The starting design is a 94-residue minibinder that lays the strands of its beta sheet against a thioesterase from Bacillota. All structures and binding outcomes described here are computed predictions, not measurements.

The target sequence: MHVWDAEIRVRYGETDKMGIVYYSNYFNWFEIGRTEFFRSLGMSYRSLEEKNVMLPVIDAQCKYFSSALYDDLIVIRTRLEFIKGTRLKFLYDIIRKEDNKLLAQGYTEHPFTNLEKKPINLKKVMPEVYEMLAKCCD

The starting binder: GIEPVERSDETVNVGGYDVRVVTTVEYDRDDKDYDAVVDELTPLDPLAPNLEVFASYDVDEDRATVTVYVVLVNVATGTVLAQVSFVIPYGRVN

Co-folded model of the target and the binder:
Amino acid sequence: MHVWDAEIRVRYGETDKMGIVYYSNYFNWFEIGRTEFFRSLGMSYRSLEEKNVMLPVIDAQCKYFSSALYDDLIVIRTRLEFIKGTRLKFLYDIIRKEDNKLLAQGYTEHPFTNLEKKPINLKKVMPEVYEMLAKCCD
Amino acid sequence: GIEPVERSDETVNVGGYDVRVVTTVEYDRDDKDYDAVVDELTPLDPLAPNLEVFASYDVDEDRATVTVYVVLVNVATGTVLAQVSFVIPYGRVN
């Protein structure tokens, strides 16, 4: 199973007056996580788009346990829960590095689409990419 | 080759929008498996700003069905507003 950790520093603009991160920023952190997950495999969203493959979000959830604060160092731990021919699902753990505290968990689910936003079967259109991602779930 | 085995032309309501979905179920003679092509995924009325429609599908060869999922999403926030699905039964080629 492939797991990729990305790190970010919480910026002032991501927080309220008391230094507590707005909950919507966790979804931006998920995007960073999955983007870096692909980069760790030698791919980018841009390179997939150049080959007529997009991964829009069709389901996203986040469960919050503890607040992230201004200037926290955050580990965004991303893994692939499953891949099927027409979609995949990422899982995310949001961890404060200083104390290893789990702050939030969530997921996103993505269909594979072409640039016309119609679904495609990645196993048929890009079998080598499909197999590489499938191995990440083992 | 590719052989069409079933065609579906459905209009579904997702989040208050009627969306026309045209799907062809195909048999791949070389791979000896079934797949689908969504030929149309078209809202009948213009979507409000930042809304998009996406779809995915599952092929269940044991049941000889394709299930199509249609999702209305706010792409500015990544928020799912609605989802519906429908099933396309197909006849197996001999």

On one side, binder Phe54, Val71, Val73 and Val80 gather around target Ile58. On the other, binder Val38, Ala55 and Tyr57 meet target Pro119, in a loop. Acidic binder residues pair with the target's Arg87, Lys117 and Lys124. Each round mutates the best binder so far, called the incumbent.

Binder Gly78, in strand 6, only grazes target Val57 and Ala60. Is Gly78Leu likely to hurt the interaction? No, it is predicted to help, and the variant becomes the incumbent. Leucine settles against target Phe27, Val57 and Ala60, although binder Val80 loses contact with target Ile58. The new side chain probably covers a hydrophobic patch that glycine leaves open.

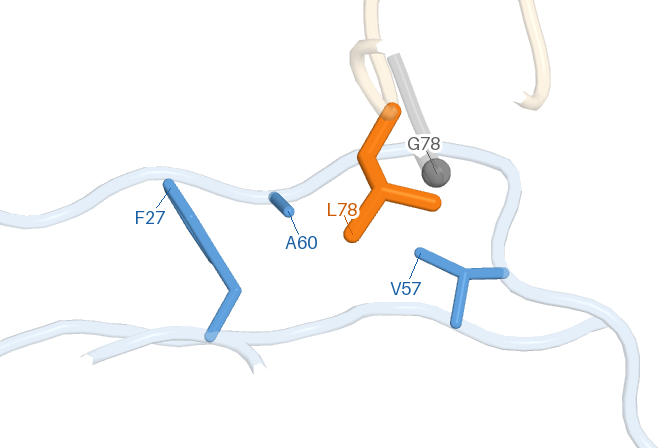
Gly78Leu beside target Phe27, Val57 and Ala60, with the old residue in gray, the new one in orange and target residues in blue. Throughout, dashed lines are the polar contacts of just the one model drawn; the discussion ignores those that don't recur across predictions.

In strand 3, binder Asp35 hydrogen-bonds to target Asn121 and rests against both it and Lys124. How does Asp35Gln change binding? It erodes predicted binding, so aspartate stays. Glutamine still touches Lys124 but loses Asn121, suggesting that the short, acidic side chain is better placed to accept that hydrogen bond.

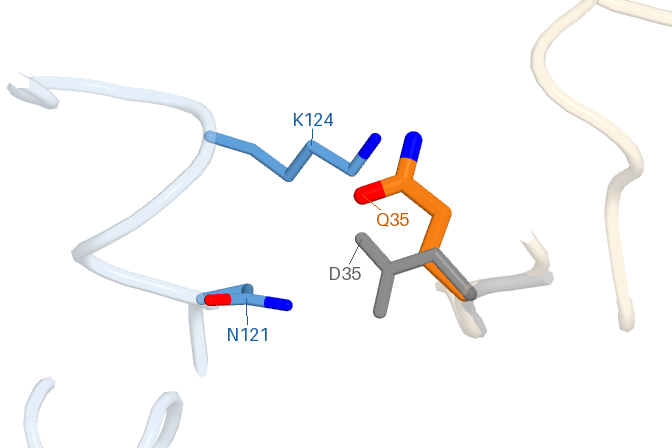
Asp35Gln with target Asn121 and Lys124.

Binder Ala55, in strand 4, sits against target Pro119. What is the effect of Ala55Tyr? Strongly negative, by prediction. The variant cannot be placed on the target with confidence, so there are no new contacts to interpret. A plausible explanation is that an aromatic ring cannot fit where a methyl group does.

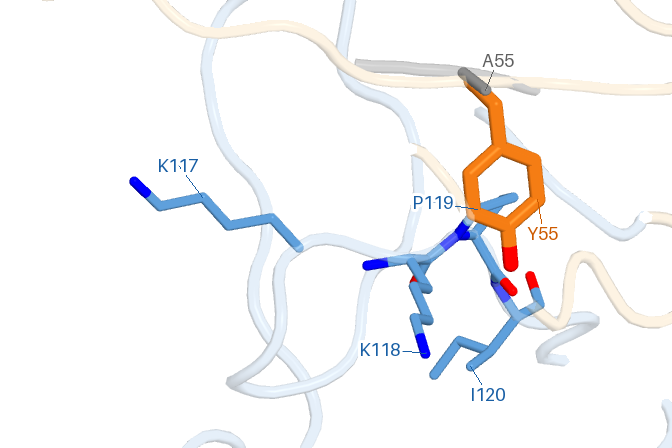
Ala55Tyr laid onto the incumbent's pose, with target Lys117, Lys118, Pro119 and Ile120.

Further along strand 4, binder Tyr57 makes a backbone hydrogen bond with target Thr86 and lies against Thr86 and Pro119. Is Tyr57Ile worse at binding than the incumbent? Yes, it is predicted to be far worse. Isoleucine keeps the Thr86 interactions but loses Pro119, and binder Leu78 slips off target Ala60. The branched side chain seems to lack the reach of tyrosine's ring.

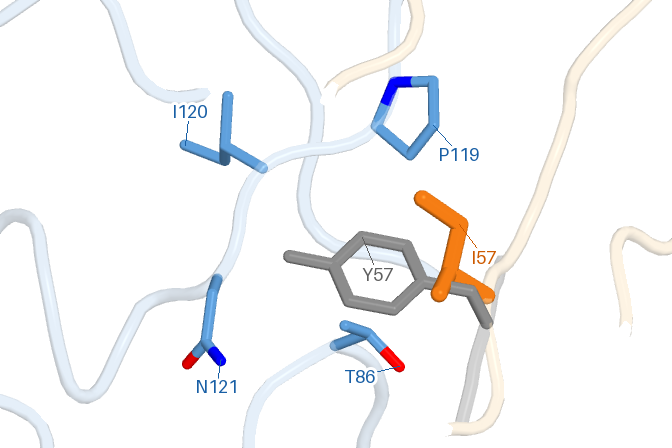
Tyr57Ile with target Thr86, Pro119, Ile120 and Asn121.

Does Tyr57Asp, which puts a small acid in place of the ring spanning target Thr86 and Pro119, raise, lower or preserve binding? It lowers predicted binding sharply, and no reliable bound arrangement emerges. Aspartate offers little nonpolar surface and is costly to shield from water, either of which could matter beside a proline.

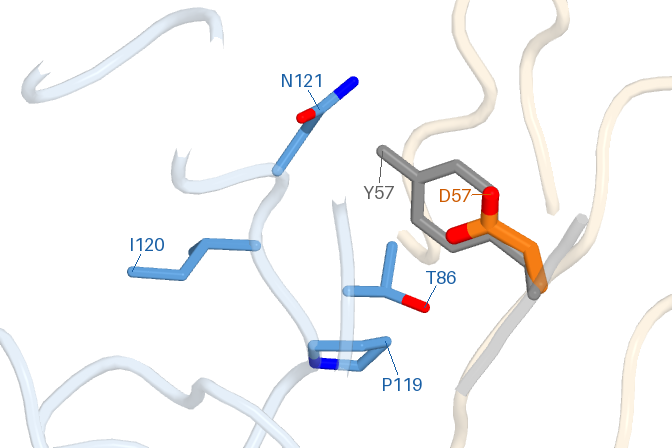
Tyr57Asp laid onto the incumbent's pose, with target Thr86, Pro119, Ile120 and Asn121.

Tyr57Leu offers target Thr86 and Pro119 another hydrophobic partner in place of tyrosine. Is it likely to hurt the interaction? Yes, it is expected to hurt badly, and how this variant sits is uncertain. With isoleucine, aspartate and leucine all falling short, the position appears to need tyrosine's size or flat shape, beyond simple hydrophobicity.

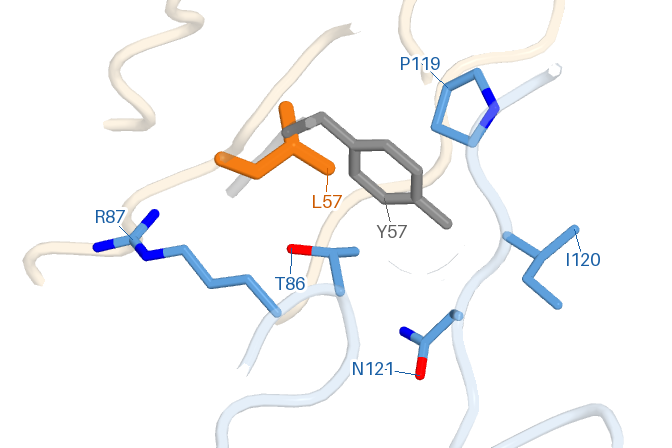
Tyr57Leu with target Thr86, Arg87, Pro119, Ile120 and Asn121.

Next door, binder Ser56 makes only glancing contact with target Thr86, Arg87, Pro111 and Pro119. What does Ser56Asp do to binding? It weakens the modelled interaction and is set aside. Aspartate gains a hydrogen bond to Thr86 and leans on Arg87 in a salt bridge, but binder Asp58 loses its own bridge to that arginine. The new acid may merely displace an existing partner while crowding like charges together.

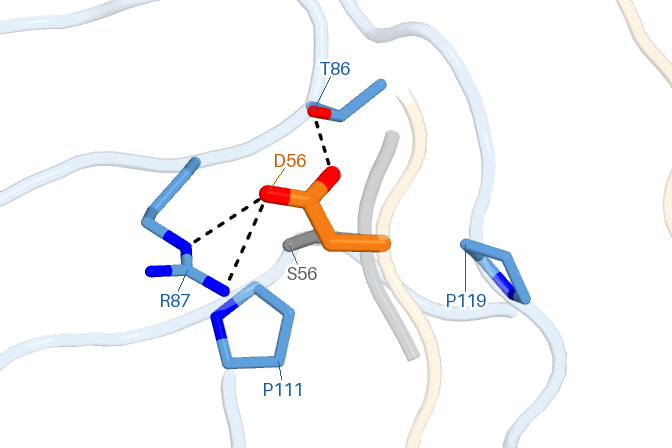
Ser56Asp with target Thr86, Arg87, Pro111 and Pro119.

Binder Lys32, in strand 3, has no lasting contact with the target. What is the predicted effect of Lys32Arg? Neutral, and the incumbent stands. Arginine finds no steady partner either, as seems reasonable for a swap that keeps the charge away from the interface. A hydrogen bond appears between the backbones of binder Leu78 and target Ala60, without evident benefit.

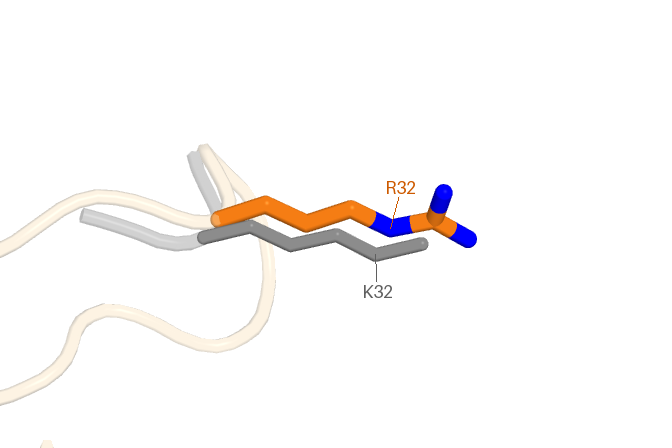
Lys32Arg, with no target residue near enough to draw.

Binder Val38, also in strand 3, presses on target Pro119. Does Val38Leu bind less well than the incumbent? Yes, the prediction is much worse. Leucine still touches Pro119, so the contacts alone do not explain the drop. Its extra length may disturb a close fit, or the strand may prefer beta-branched valine.

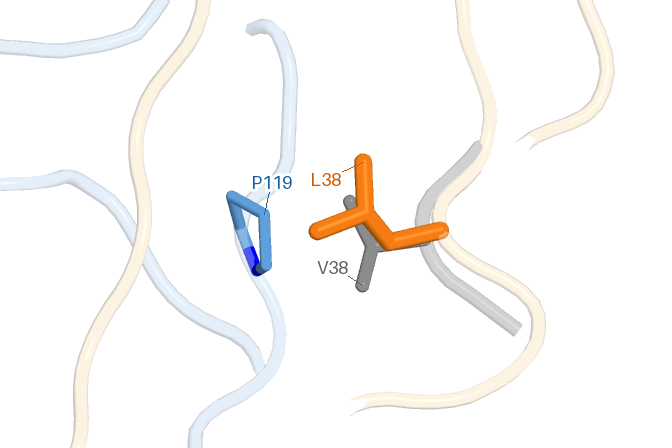
Val38Leu with target Pro119.

This round returns to binder Ser56 and its faint contacts with target Thr86, Arg87, Pro111 and Pro119. Does Ser56Phe raise, lower or preserve binding? It raises predicted binding, making Gly78Leu + Ser56Phe the incumbent. The ring nestles against target Ile58 and Arg87, and the backbones of binder Leu78 and target Ala60 form a hydrogen bond. Since that bond also appears with the neutral Lys32Arg, the ring is the likelier source of the gain. It presumably fills space that serine and aspartate leave empty, extending the hydrophobic cluster around Ile58.

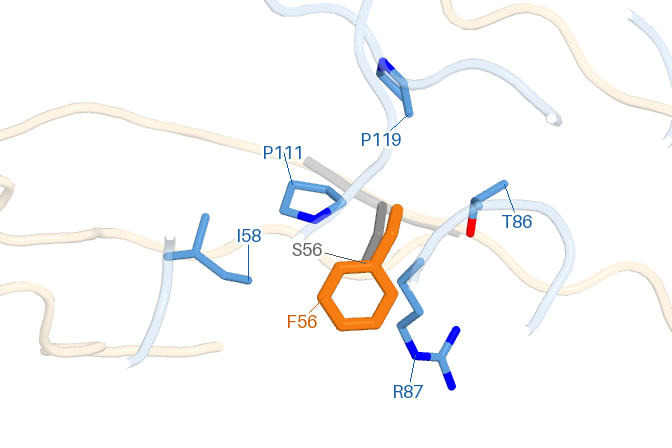
Ser56Phe with target Ile58, Thr86, Arg87, Pro111 and Pro119.

Ala55Trp replaces the binder's small contact on target Pro119 with the largest side chain available. Is it likely to harm the interaction? Yes, the computed loss is large. Tryptophan touches target Lys118 as well as Pro119, but binder Asp39 loses its backbone hydrogen bond with Lys118. The added bulk probably wedges the target loop away from the binder's strand 3.

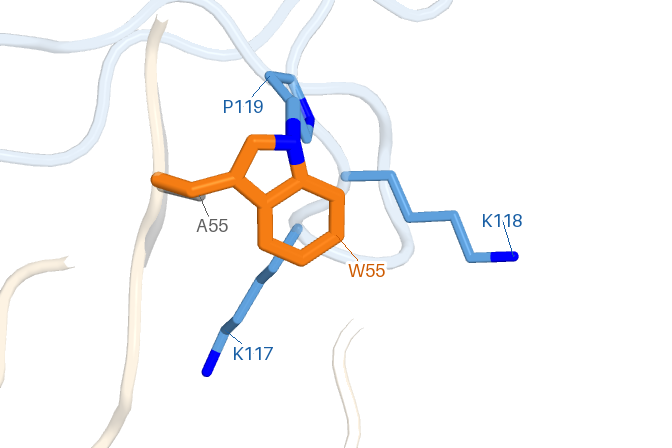
Ala55Trp with target Lys117, Lys118 and Pro119.

In the incumbent, binder Leu78 now rests on target Val57 and Ala60 and shares a backbone hydrogen bond with the latter. How does Leu78Met change binding? It leaves predicted binding about as it is, so leucine stays. Methionine keeps those interactions and also reaches target Phe27. Either hydrophobic side chain apparently covers this patch well enough.

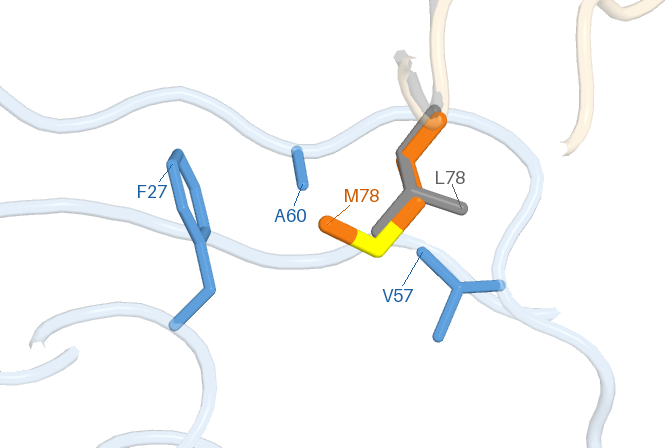
Leu78Met with target Phe27, Val57 and Ala60.

Binder Asp39 holds target Lys118 through a backbone hydrogen bond. What effect does Asp39Glu have? A neutral one in the prediction, and it is not carried forward. Glutamate retains both the bond and the negative charge, so an extra methylene seems to matter little here.

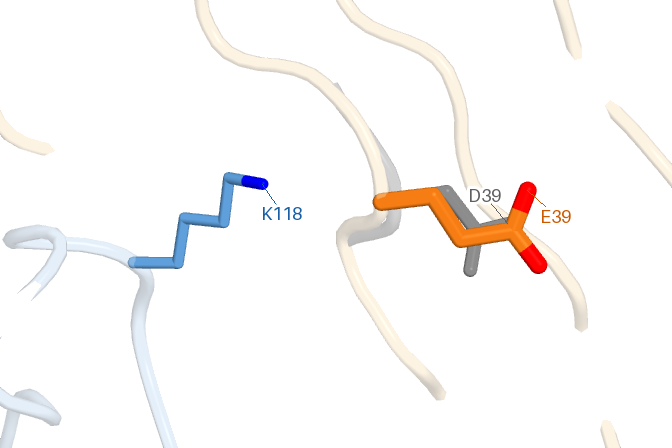
Asp39Glu with target Lys118.

Ala55Glu brings a flexible, charged side chain to the spot where the binder's alanine meets target Pro119. Is this variant worse than the incumbent? Yes, its modelled binding is far worse. Glutamate still contacts Pro119, and binder Asp33 gains packing against target Lys124, so lost contacts are not the explanation. Burying a charge may add a penalty, but what glutamate shares with tyrosine and tryptophan is being larger than alanine, which points to limited room.

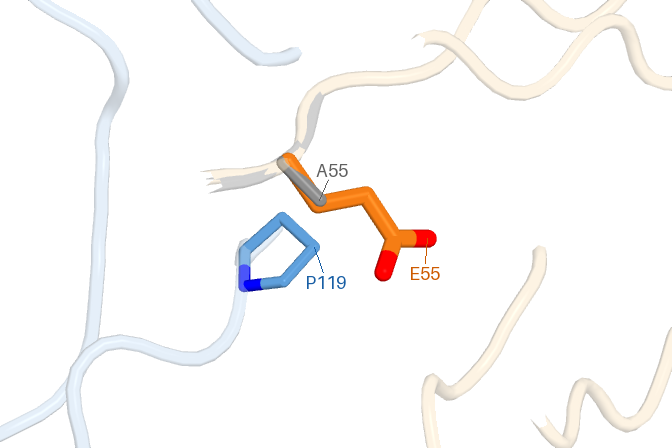
Ala55Glu with target Pro119.

In strand 2, binder Asp28 forms a salt bridge with target Lys124. Does Asp28Gln strengthen, weaken or preserve binding? It roughly preserves predicted binding, leaving the incumbent in place. The bridge disappears and glutamine only brushes the lysine. Binder Asp31 and Asp33 also pair with Lys124, which probably makes this one acid dispensable.

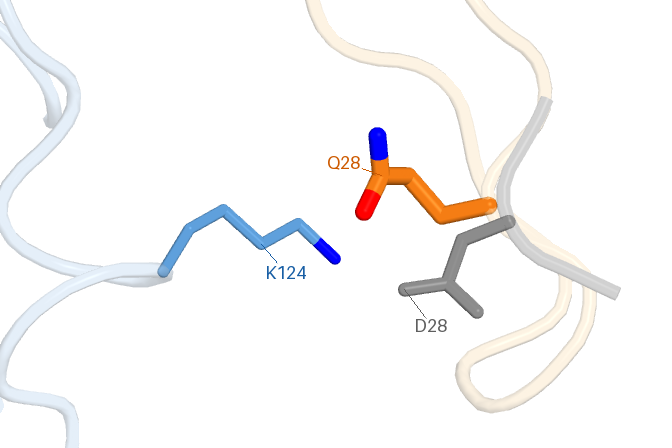
Asp28Gln with target Lys124.

Binder Asp35 still sits against target Asn121 and hydrogen-bonds to it. Is Asp35Met likely to hurt? Yes, binding is predicted to suffer. Methionine leaves Asn121 for target Lys124, while binder Tyr57 picks up a hydrogen bond to Asn121 and loses its contact with target Pro119. As with glutamine, giving up the aspartate's bond to Asn121 is the likely cost.

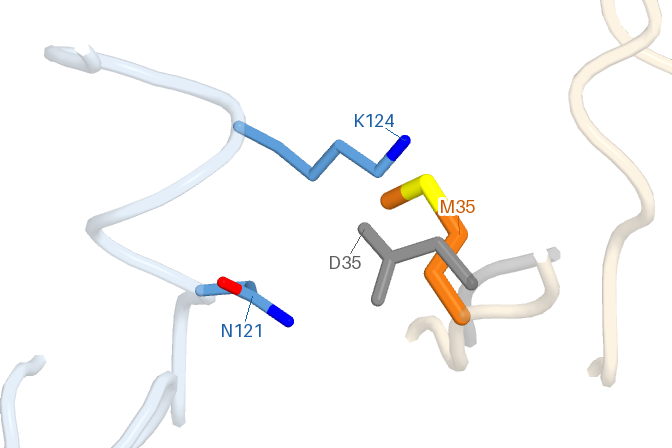
Asp35Met with target Asn121 and Lys124.

Binder Leu41, in strand 3, lies just within reach of target Lys117 and Lys118. How does Leu41Asp alter binding? Computed binding is essentially unchanged, so leucine remains. Aspartate lies against Lys118 and forms a salt bridge with it, and binder Asp33 gains packing on target Lys124. However, binder Asp39 loses its backbone hydrogen bond with Lys118, and the gains and loss may cancel.

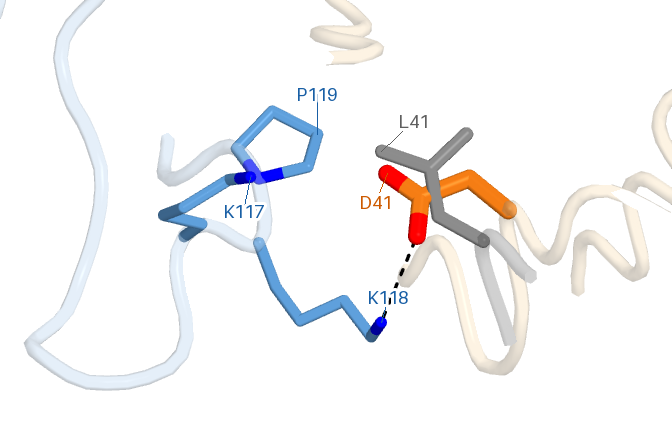
Leu41Asp with target Lys117, Lys118 and Pro119.

Back in strand 6, binder Val80 rests against target Asp59. What is the effect of Val80Arg? Positive, according to the prediction, and the mutation joins the incumbent. Arginine forms salt bridges with target Asp59 and Glu109 and lies along target Ile58 and Asp59, while its backbone hydrogen-bonds to that of Ile58. It probably suits this mixed surface because its long stem can pack while its charged tip meets acids that valine cannot pair with.

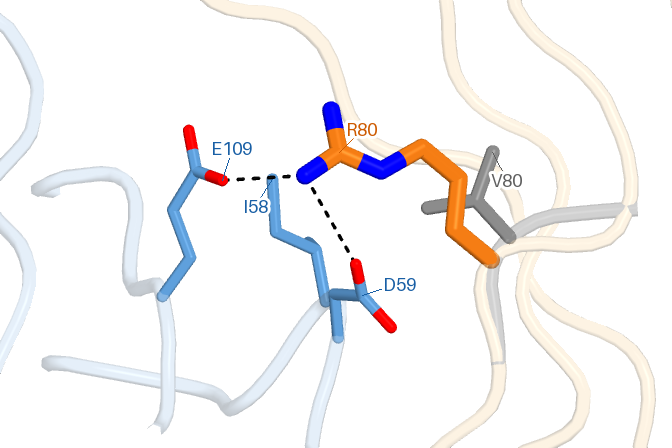
Val80Arg with target Ile58, Asp59 and Glu109.

The best design overall is Gly78Leu + Ser56Phe + Val80Arg. It is predicted to bind far better than the start, and its interface is modelled with confidence.

Its sequence: GIEPVERSDETVNVGGYDVRVVTTVEYDRDDKDYDAVVDELTPLDPLAPNLEVFAFYDVDEDRATVTVYVVLVNVATLTRLAQVSFVIPYGRVN

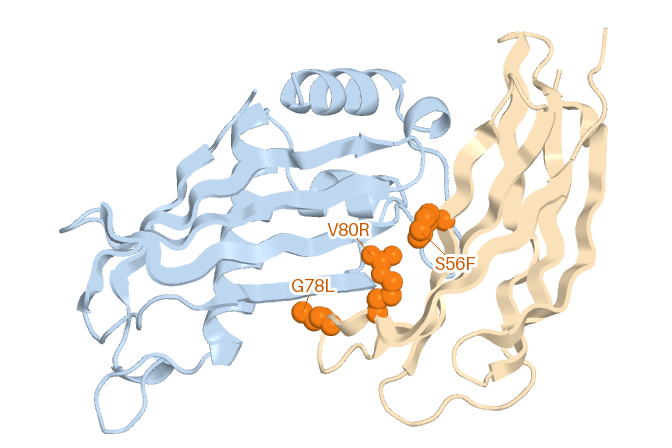
The whole final complex, with the target in pale blue, the binder in pale orange and the side chains of Gly78Leu + Ser56Phe + Val80Arg as orange spheres.

The predictions favor a binder that fits closely around the target's Pro119 loop. That means a small alanine at binder position 55, a compact valine at 38 and a tyrosine at 57 spanning target Thr86 and Pro119, with aspartate at 35 to hydrogen-bond to target Asn121. Around the target strand that carries Ile58, they favor more side chain: phenylalanine at binder position 56, joining the binder's Phe54 and Val73 on that isoleucine, leucine or methionine at 78 over target Val57 and Ala60, and arginine at 80 facing target Asp59 and Glu109.

Binder positions 28, 32, 39 and 41 tolerate the mutations tried, and a new salt bridge appears to offer little when it comes at the price of an existing interaction. The changes the predictions disfavor are added bulk at binder positions 38 or 55, loss of the ring at 57, replacement of the aspartate at 35, and an acid at 56.